# Binder design against a dehydratase

The target is 3-hydroxymyristoyl/3-hydroxydecanoyl-(acyl carrier protein) dehydratase from Oxalobacteraceae.

Target sequence: MNTLTLHIPPDHPSFAGHFPGMPITPGVVLLDLALHAIAAQLQLDLQHCQIRNLKFLNPVLPDTHLILHYEMNASGTVQFDIMDQQRVAATGVFHA

Starting minibinder sequence: SEKKIVKGLFALFSLIIKKYLNRIKKPEDLIKVFGGDPERQKKILKEQLKFIIKYEDKILEEFEKEGLGKDFKRIMKLIKEYLKELENQ

Modelled complex:
């Protein structure tokens, strides 16, 4: 119920510079795509978003399909995990 | 090629400057840029930071065309501080 699919576009312009011959999705690109997908689903505004406990645990290749697990508590804080198959690629908390 | 590398790094730092600059205030905040785990991947992270510094002047040229050179210099200062911290551990 609290899941979304996220596709990492293979043509994101940052991939050529991060790093040639072994492109890995930059952490901030992964975060930006994930937060906007979750915020759209929950109809949240990210303008003044606070992010805490952010960890990038496993690299994500371009053109990867990810599963976002998320849960919003009563105070409006959202905990999220970004899953690459069975691996946790990133985890964190945001409060809009 | 070098031109492609500069364009890619410019795109990455454009995202940071335009959307995430207020969340990057101290050197350790840079983990949001690169991802990974500094406890486990310190050597790789050092090489990534050195790679970015190698192209600093060429990336700065692009940001000065858009009036964002000051913001990029601020991020580069943090990158250099973070590399120095990692080298002292």
């Amino acid at each position: 119920m609290n899941t979304l699919t996220l596709h990492i576009p293979p043509d994101h312009p940052s991939f050529a510079g991060h790093f040639p011959g072994m492109p890995i999705t930059p952490g901030v690109v992964l975060l930006d795509l994930a937060l906007h997908a979750i915020a759209a689903q929950l109809q949240l505004d990210l303008q003044h978003c606070q992010i805490r406990n952010l960890k990038f645990l496993n690299p994500v290749l371009p053109d990867t399909h990810l599963i976002l697990h998320y849960e919003m508590n009563a105070s409006g804080t959202v905990q999220f995990d970004i899953m690459d198959q069975q691996r946790v690629a990133a985890t964190g908390v945001f409060h809009a | 090629s070098e031109k492609k590398i500069v364009k890619g790094l410019f795109a990455l730092f454009s995202l940071i400057i335009k959307k995430y600059l207020n969340r990057i205030k101290k050197p350790e905040d840079l983990i949001k840029v690169f991802g990974g785990d500094p406890e486990r991947q310190k050597k790789i992270l050092k090489e990534q930071l050195k790679f970015i510094i190698k192209y600093e002047d060429k990336i700065l040229e692009e940001f000065e065309k858009e009036g964002l050179g000051k913001d990029f210099k601020r991020i580069m200062k943090l990158i250099k501080e973070y590399l120095k911290e990692l080298e002292n551990q």

All structures and binding effects here come from computation rather than measurement.

## Binder helices 1 and 2

What does V33→I do in binder helix 2, where the valine's backbone hydrogen-bonds to that of target G27?

Prediction: Binding is expected to stay about the same. Isoleucine keeps that bond and adds packing and a backbone hydrogen bond with target V28, but the extra contacts bring no clear benefit. V33 stays.

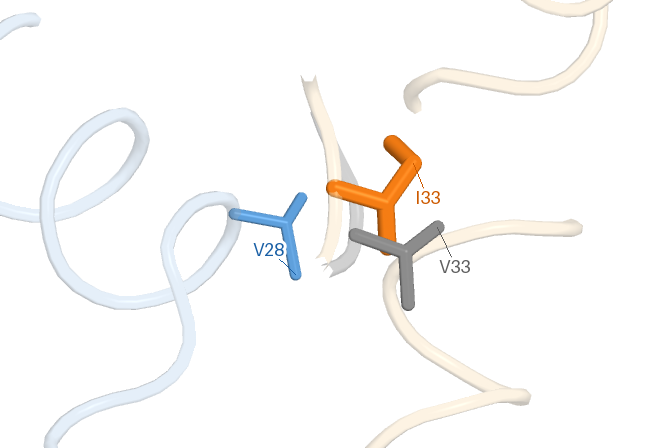
Binder V33→I near target V28, with the old side chain gray, the new one orange and target residues blue. These views use one predicted model apiece and draw its polar contacts as dashes; a bond that most other predictions lack is treated as absent in the text.

Binder L9, in helix 1, rests against target G17. Does L9→I matter?

Prediction: The design is about as likely to bind, by the model. Isoleucine also rests on G17, suggesting that either nonpolar shape can cover this glycine. L9 is retained.

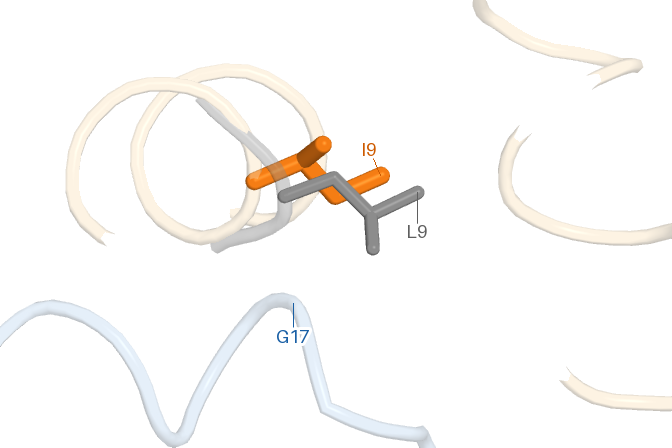
Binder L9→I beside target G17.

How does F34→L fare in binder helix 2, where the ring lies against target H18?

Prediction: It makes a comparable predicted binder. Leucine trades the H18 contact for a backbone hydrogen bond to target G27, while binder A11 and V33 gain packing with target S14 and V28, respectively. These changes may balance out, and F34 stays.

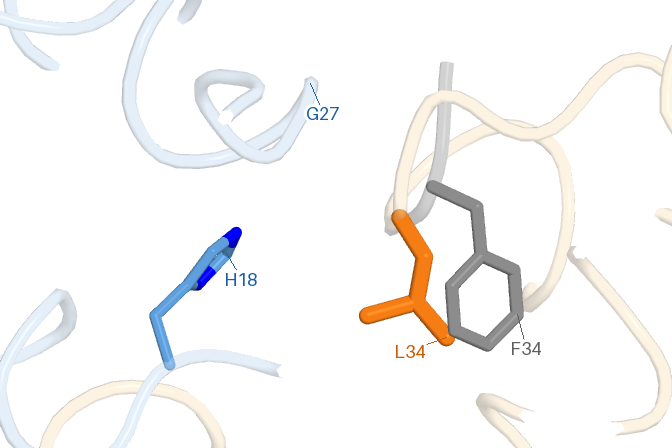
Binder F34→L with target H18 and G27.

Binder L15, in helix 1, sits against target V28 and V29. What follows from L15→K?

Prediction: The substitution is expected to hurt, and is dropped. The variant has no reliable bound arrangement, but a charged side chain would plausibly suit two nonpolar valines poorly.

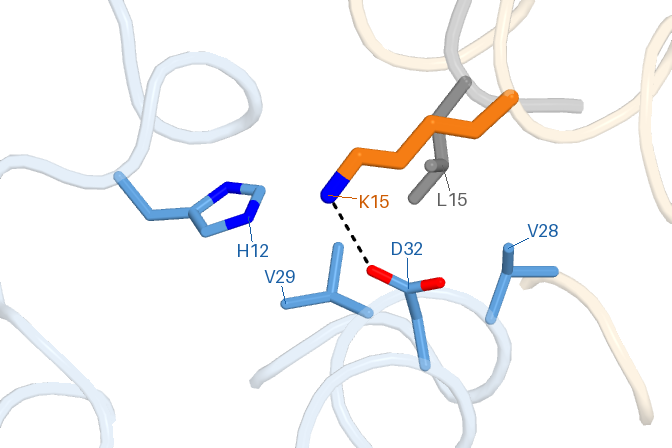
Binder L15→K with target H12, V28, V29 and D32.

In binder helix 1, A11 touches target P13. What is the effect of A11→T?

Prediction: Little change is expected. Threonine reaches target S14 as well as P13, so there seems to be room for a slightly larger residue but no reward for it. A11 remains.

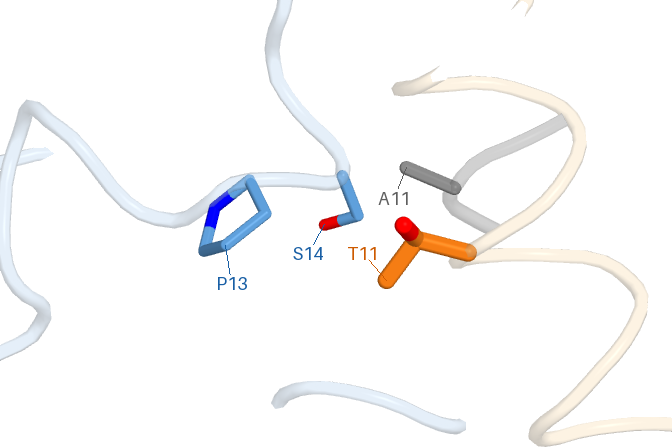
Binder A11→T beside target P13 and S14.

What if L15→N replaces the binder leucine lying on target V28 and V29?

Prediction: This is a poorer predicted binder, and it cannot be placed on the target with confidence. Asparagine is uncharged, so the problem it shares with lysine is probably polarity or the loss of leucine's fit. L15 stays.

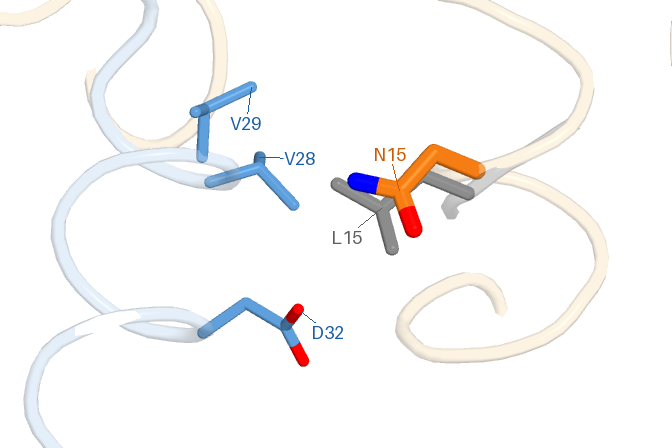
Binder L15→N with target V28, V29 and D32.

## Around target F19 and D32

Binder Q48, in helix 3, leans on target F19. How does Q48→Y compare?

Prediction: The two designs are expected to bind similarly. Tyrosine touches target H18 as well as F19, and its ring and hydroxyl may stand in for glutamine's flat, polar end. Q48 is kept.

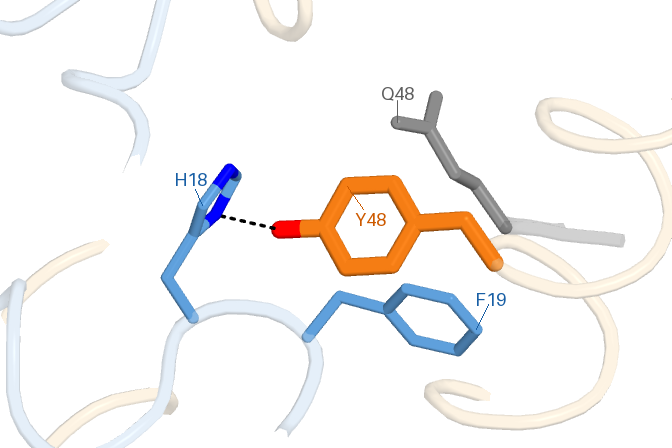
Binder Q48→Y beside target H18 and F19.

K19 in binder helix 1 forms a salt bridge with target D32. What does K19→I do?

Prediction: The design is about as likely to bind, by the model, though its placement on the target is uncertain. Isoleucine cannot form a salt bridge, which hints that this one is dispensable, but the evidence is weak. K19 stays.

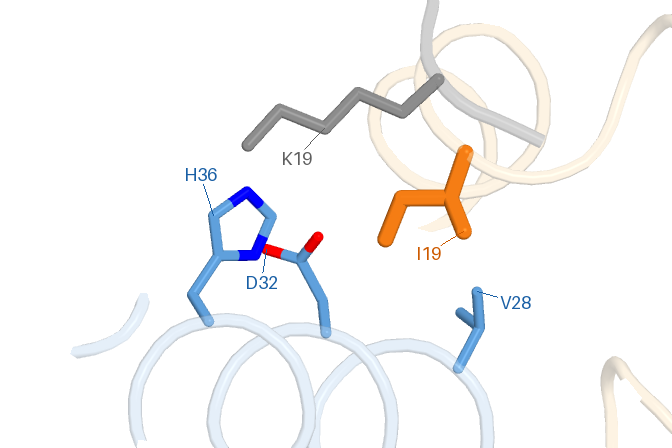
Binder K19→I, laid onto the earlier design's pose, with target V28, D32 and H36.

Binder Y20, in helix 1, contacts target V28, L31 and D32 and hydrogen-bonds to D32. What comes of Y20→V?

Prediction: It is expected neither to help nor to hurt. Valine retains only the V28 contact. Elsewhere, binder L9 shifts from target G17 to F19, and binder A11 and K19 gain packing with target S14 and D32, respectively, perhaps compensating. The starting sequence remains the best design so far.

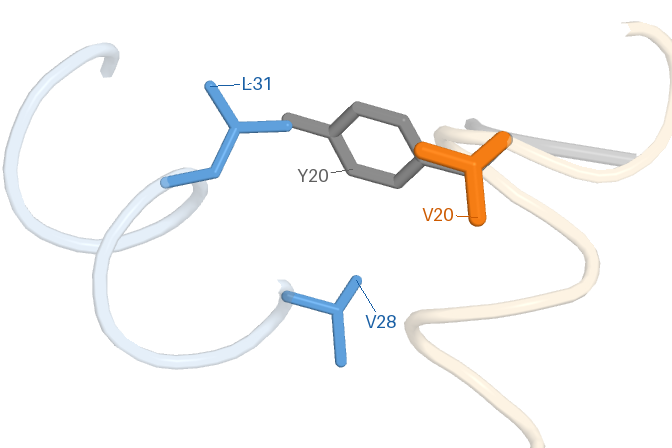
Binder Y20→V, with the old binder laid onto the new pose, near target V28 and L31.

## The patch around target V28

K32 in binder helix 2 only grazes target G27, V28 and F56. What happens with K32→I?

Prediction: This is a better predicted binder and becomes the best design so far. Isoleucine nestles against target V28 and L54, and its backbone hydrogen-bonds to that of V28. A branched hydrocarbon probably suits this nonpolar patch better than a flexible, charged lysine.

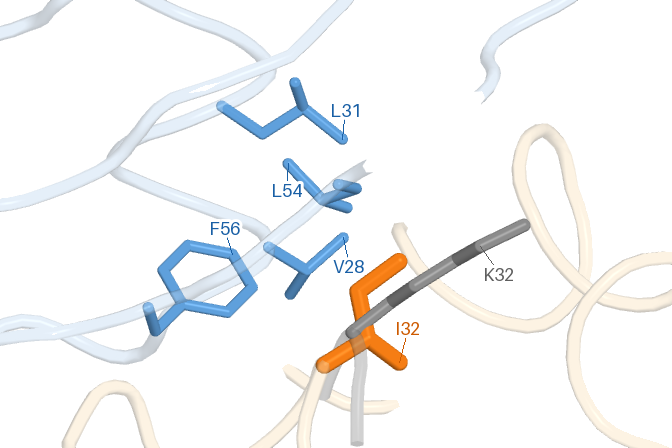
Binder K32→I with target V28, L31, L54 and F56.

Binder L15 now touches target D32 as well as V28 and V29. How does L15→W fare?

Prediction: The design is expected to be a much weaker binder, and no dependable bound structure emerges. Tryptophan is largely nonpolar but may be too bulky. Together with lysine and asparagine, it suggests that both size and chemistry matter here. L15 stays.

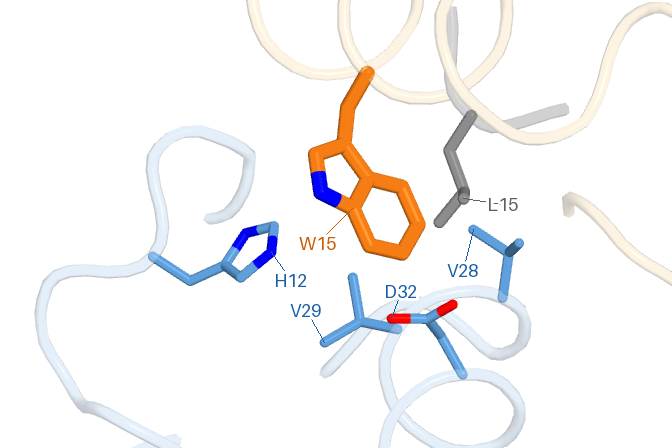
Binder L15→W with target H12, V28, V29 and D32.

## The target's F19 loop and I51 strand

What does Q48→I do where the binder's glutamine meets target F19?

Prediction: It is expected to hurt, so Q48 remains. Isoleucine still touches F19, but binder F34 and I52 lose contact with that ring, and binder I5 loses target P20. Branching near the backbone may alter how the binder sits against this loop.

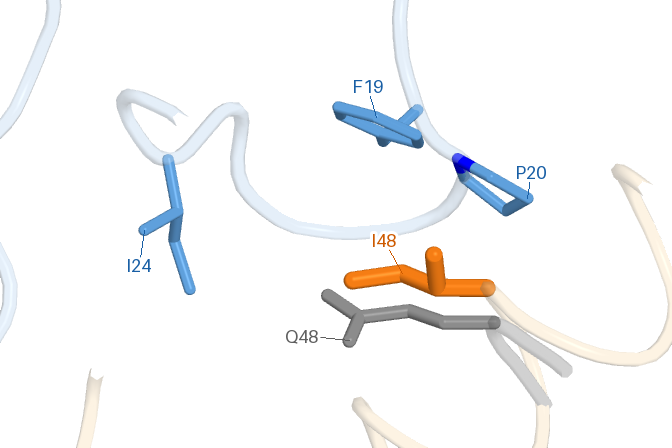
Binder Q48→I with target F19, P20 and I24.

I52 in binder helix 3 also lies against target F19. What is the effect of I52→V?

Prediction: The design is more likely to bind, by the model, and V52 is carried forward with I32. Valine makes no consistent target contact, while binder V33 gains a backbone hydrogen bond to target V28. The benefit may be indirect, with a smaller side chain letting the binder settle differently.

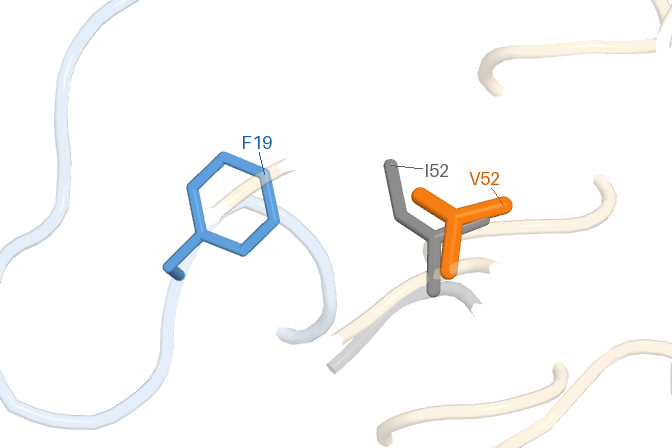
Binder I52→V near target F19.

Binder R23, in helix 1, rests on target I51 and hydrogen-bonds to its backbone. What follows from R23→Q?

Prediction: The substitution is expected to help, and it joins I32 and V52 in the best design so far. Glutamine keeps the packing on target I51 but loses the hydrogen bond, so the contacts do not explain the gain.

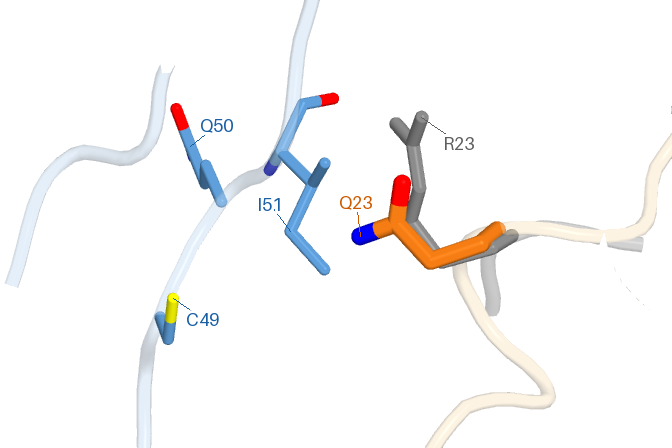
Binder R23→Q with target C49, Q50 and I51.

I5 in binder helix 1 sits on target P20. Does I5→V make a difference?

Prediction: Expected binding is about unchanged. Valine only brushes target A16, G17 and P20, suggesting that close packing here contributes little. I5 is retained.

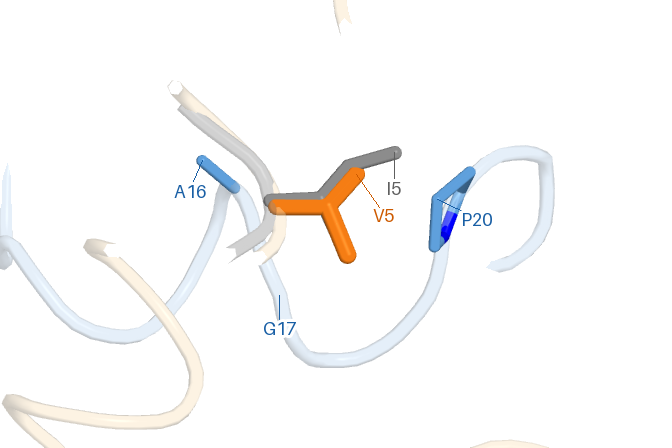
Binder I5→V with target A16, G17 and P20.

With V52 and Q23 in place, binder Q48 still contacts target F19. What does Q48→I do in this setting?

Prediction: The result is a far poorer predicted binder and is set aside. Isoleucine touches target F19 and M22, binder I44 also reaches M22, and binder A11 gains target S14. Meanwhile, binder L9 moves from target G17 to F19, and binder I5 again loses target P20. A disturbed fit along the loop may outweigh the added contacts.

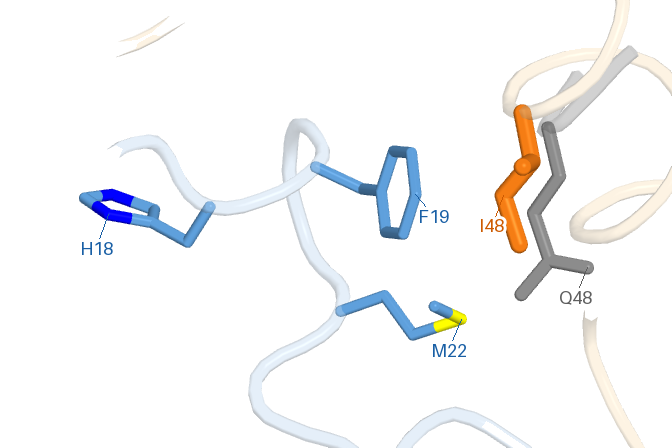
Binder Q48→I with target H18, F19 and M22.

How does Q48→M fare, replacing the binder glutamine on target F19 with an unbranched, nonpolar side chain?

Prediction: The design is less likely to bind, by the model, and Q48 stays. Methionine touches target H18 and F19, and binder L12 gains target S14, none of which explains the decline. Branching cannot be the whole story. Glutamine and tyrosine have a hydrogen-bonding tip that isoleucine and methionine lack, which may matter, although tyrosine appears only in the starting background.

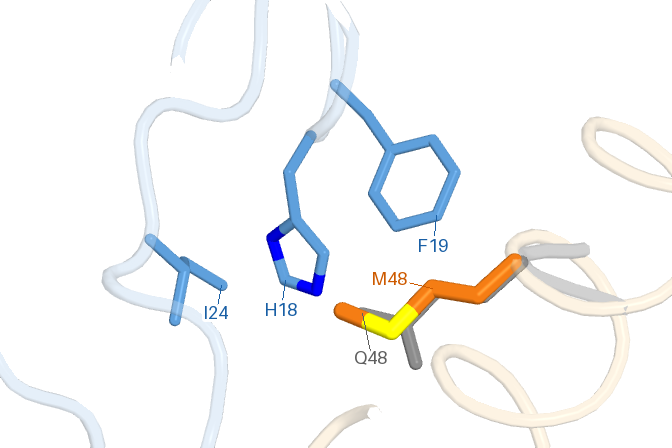
Binder Q48→M with target H18, F19 and I24.

## The whole interface

The best design overall combines K32→I, I52→V and R23→Q. It is a far better predicted binder than the start, with a confidently modelled interface.

Final sequence: SEKKIVKGLFALFSLIIKKYLNQIKKPEDLIIVFGGDPERQKKILKEQLKFVIKYEDKILEEFEKEGLGKDFKRIMKLIKEYLKELENQ

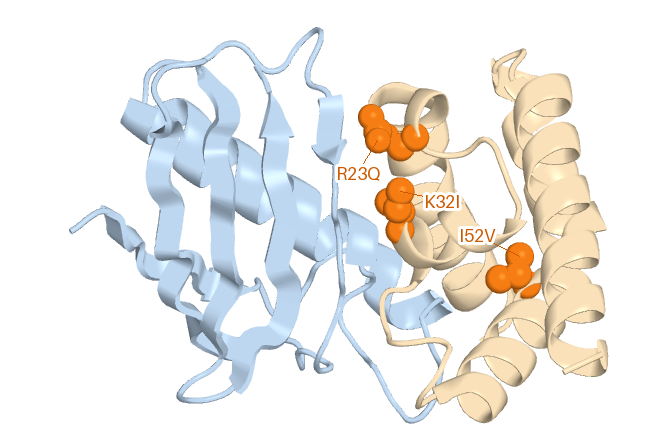
The final complex, with the target pale blue, the binder pale orange and the substituted side chains I32, V52 and Q23 as orange spheres.

The predictions favor nonpolar side chains of moderate size around target V28: leucine at binder position 15 and isoleucine at 32, with binder I16 and Y20 alongside. The backbone of binder residues 32 to 34 hydrogen-bonds to target G27 and V28. Binder K19 and Y20 make polar contacts with target D32, though neither appears essential alone, a less certain conclusion for K19.

At the target's F19–P20 loop, binder I5, F34, Q48 and F51 supply the packing. The predictions favor glutamine at binder position 48, with tyrosine tolerated in the starting design, and valine over isoleucine at 52. Beside target I51, they favor glutamine over arginine at binder position 23. They argue against lysine, asparagine and especially tryptophan at binder position 15, and against isoleucine or methionine at 48, even where these add contacts.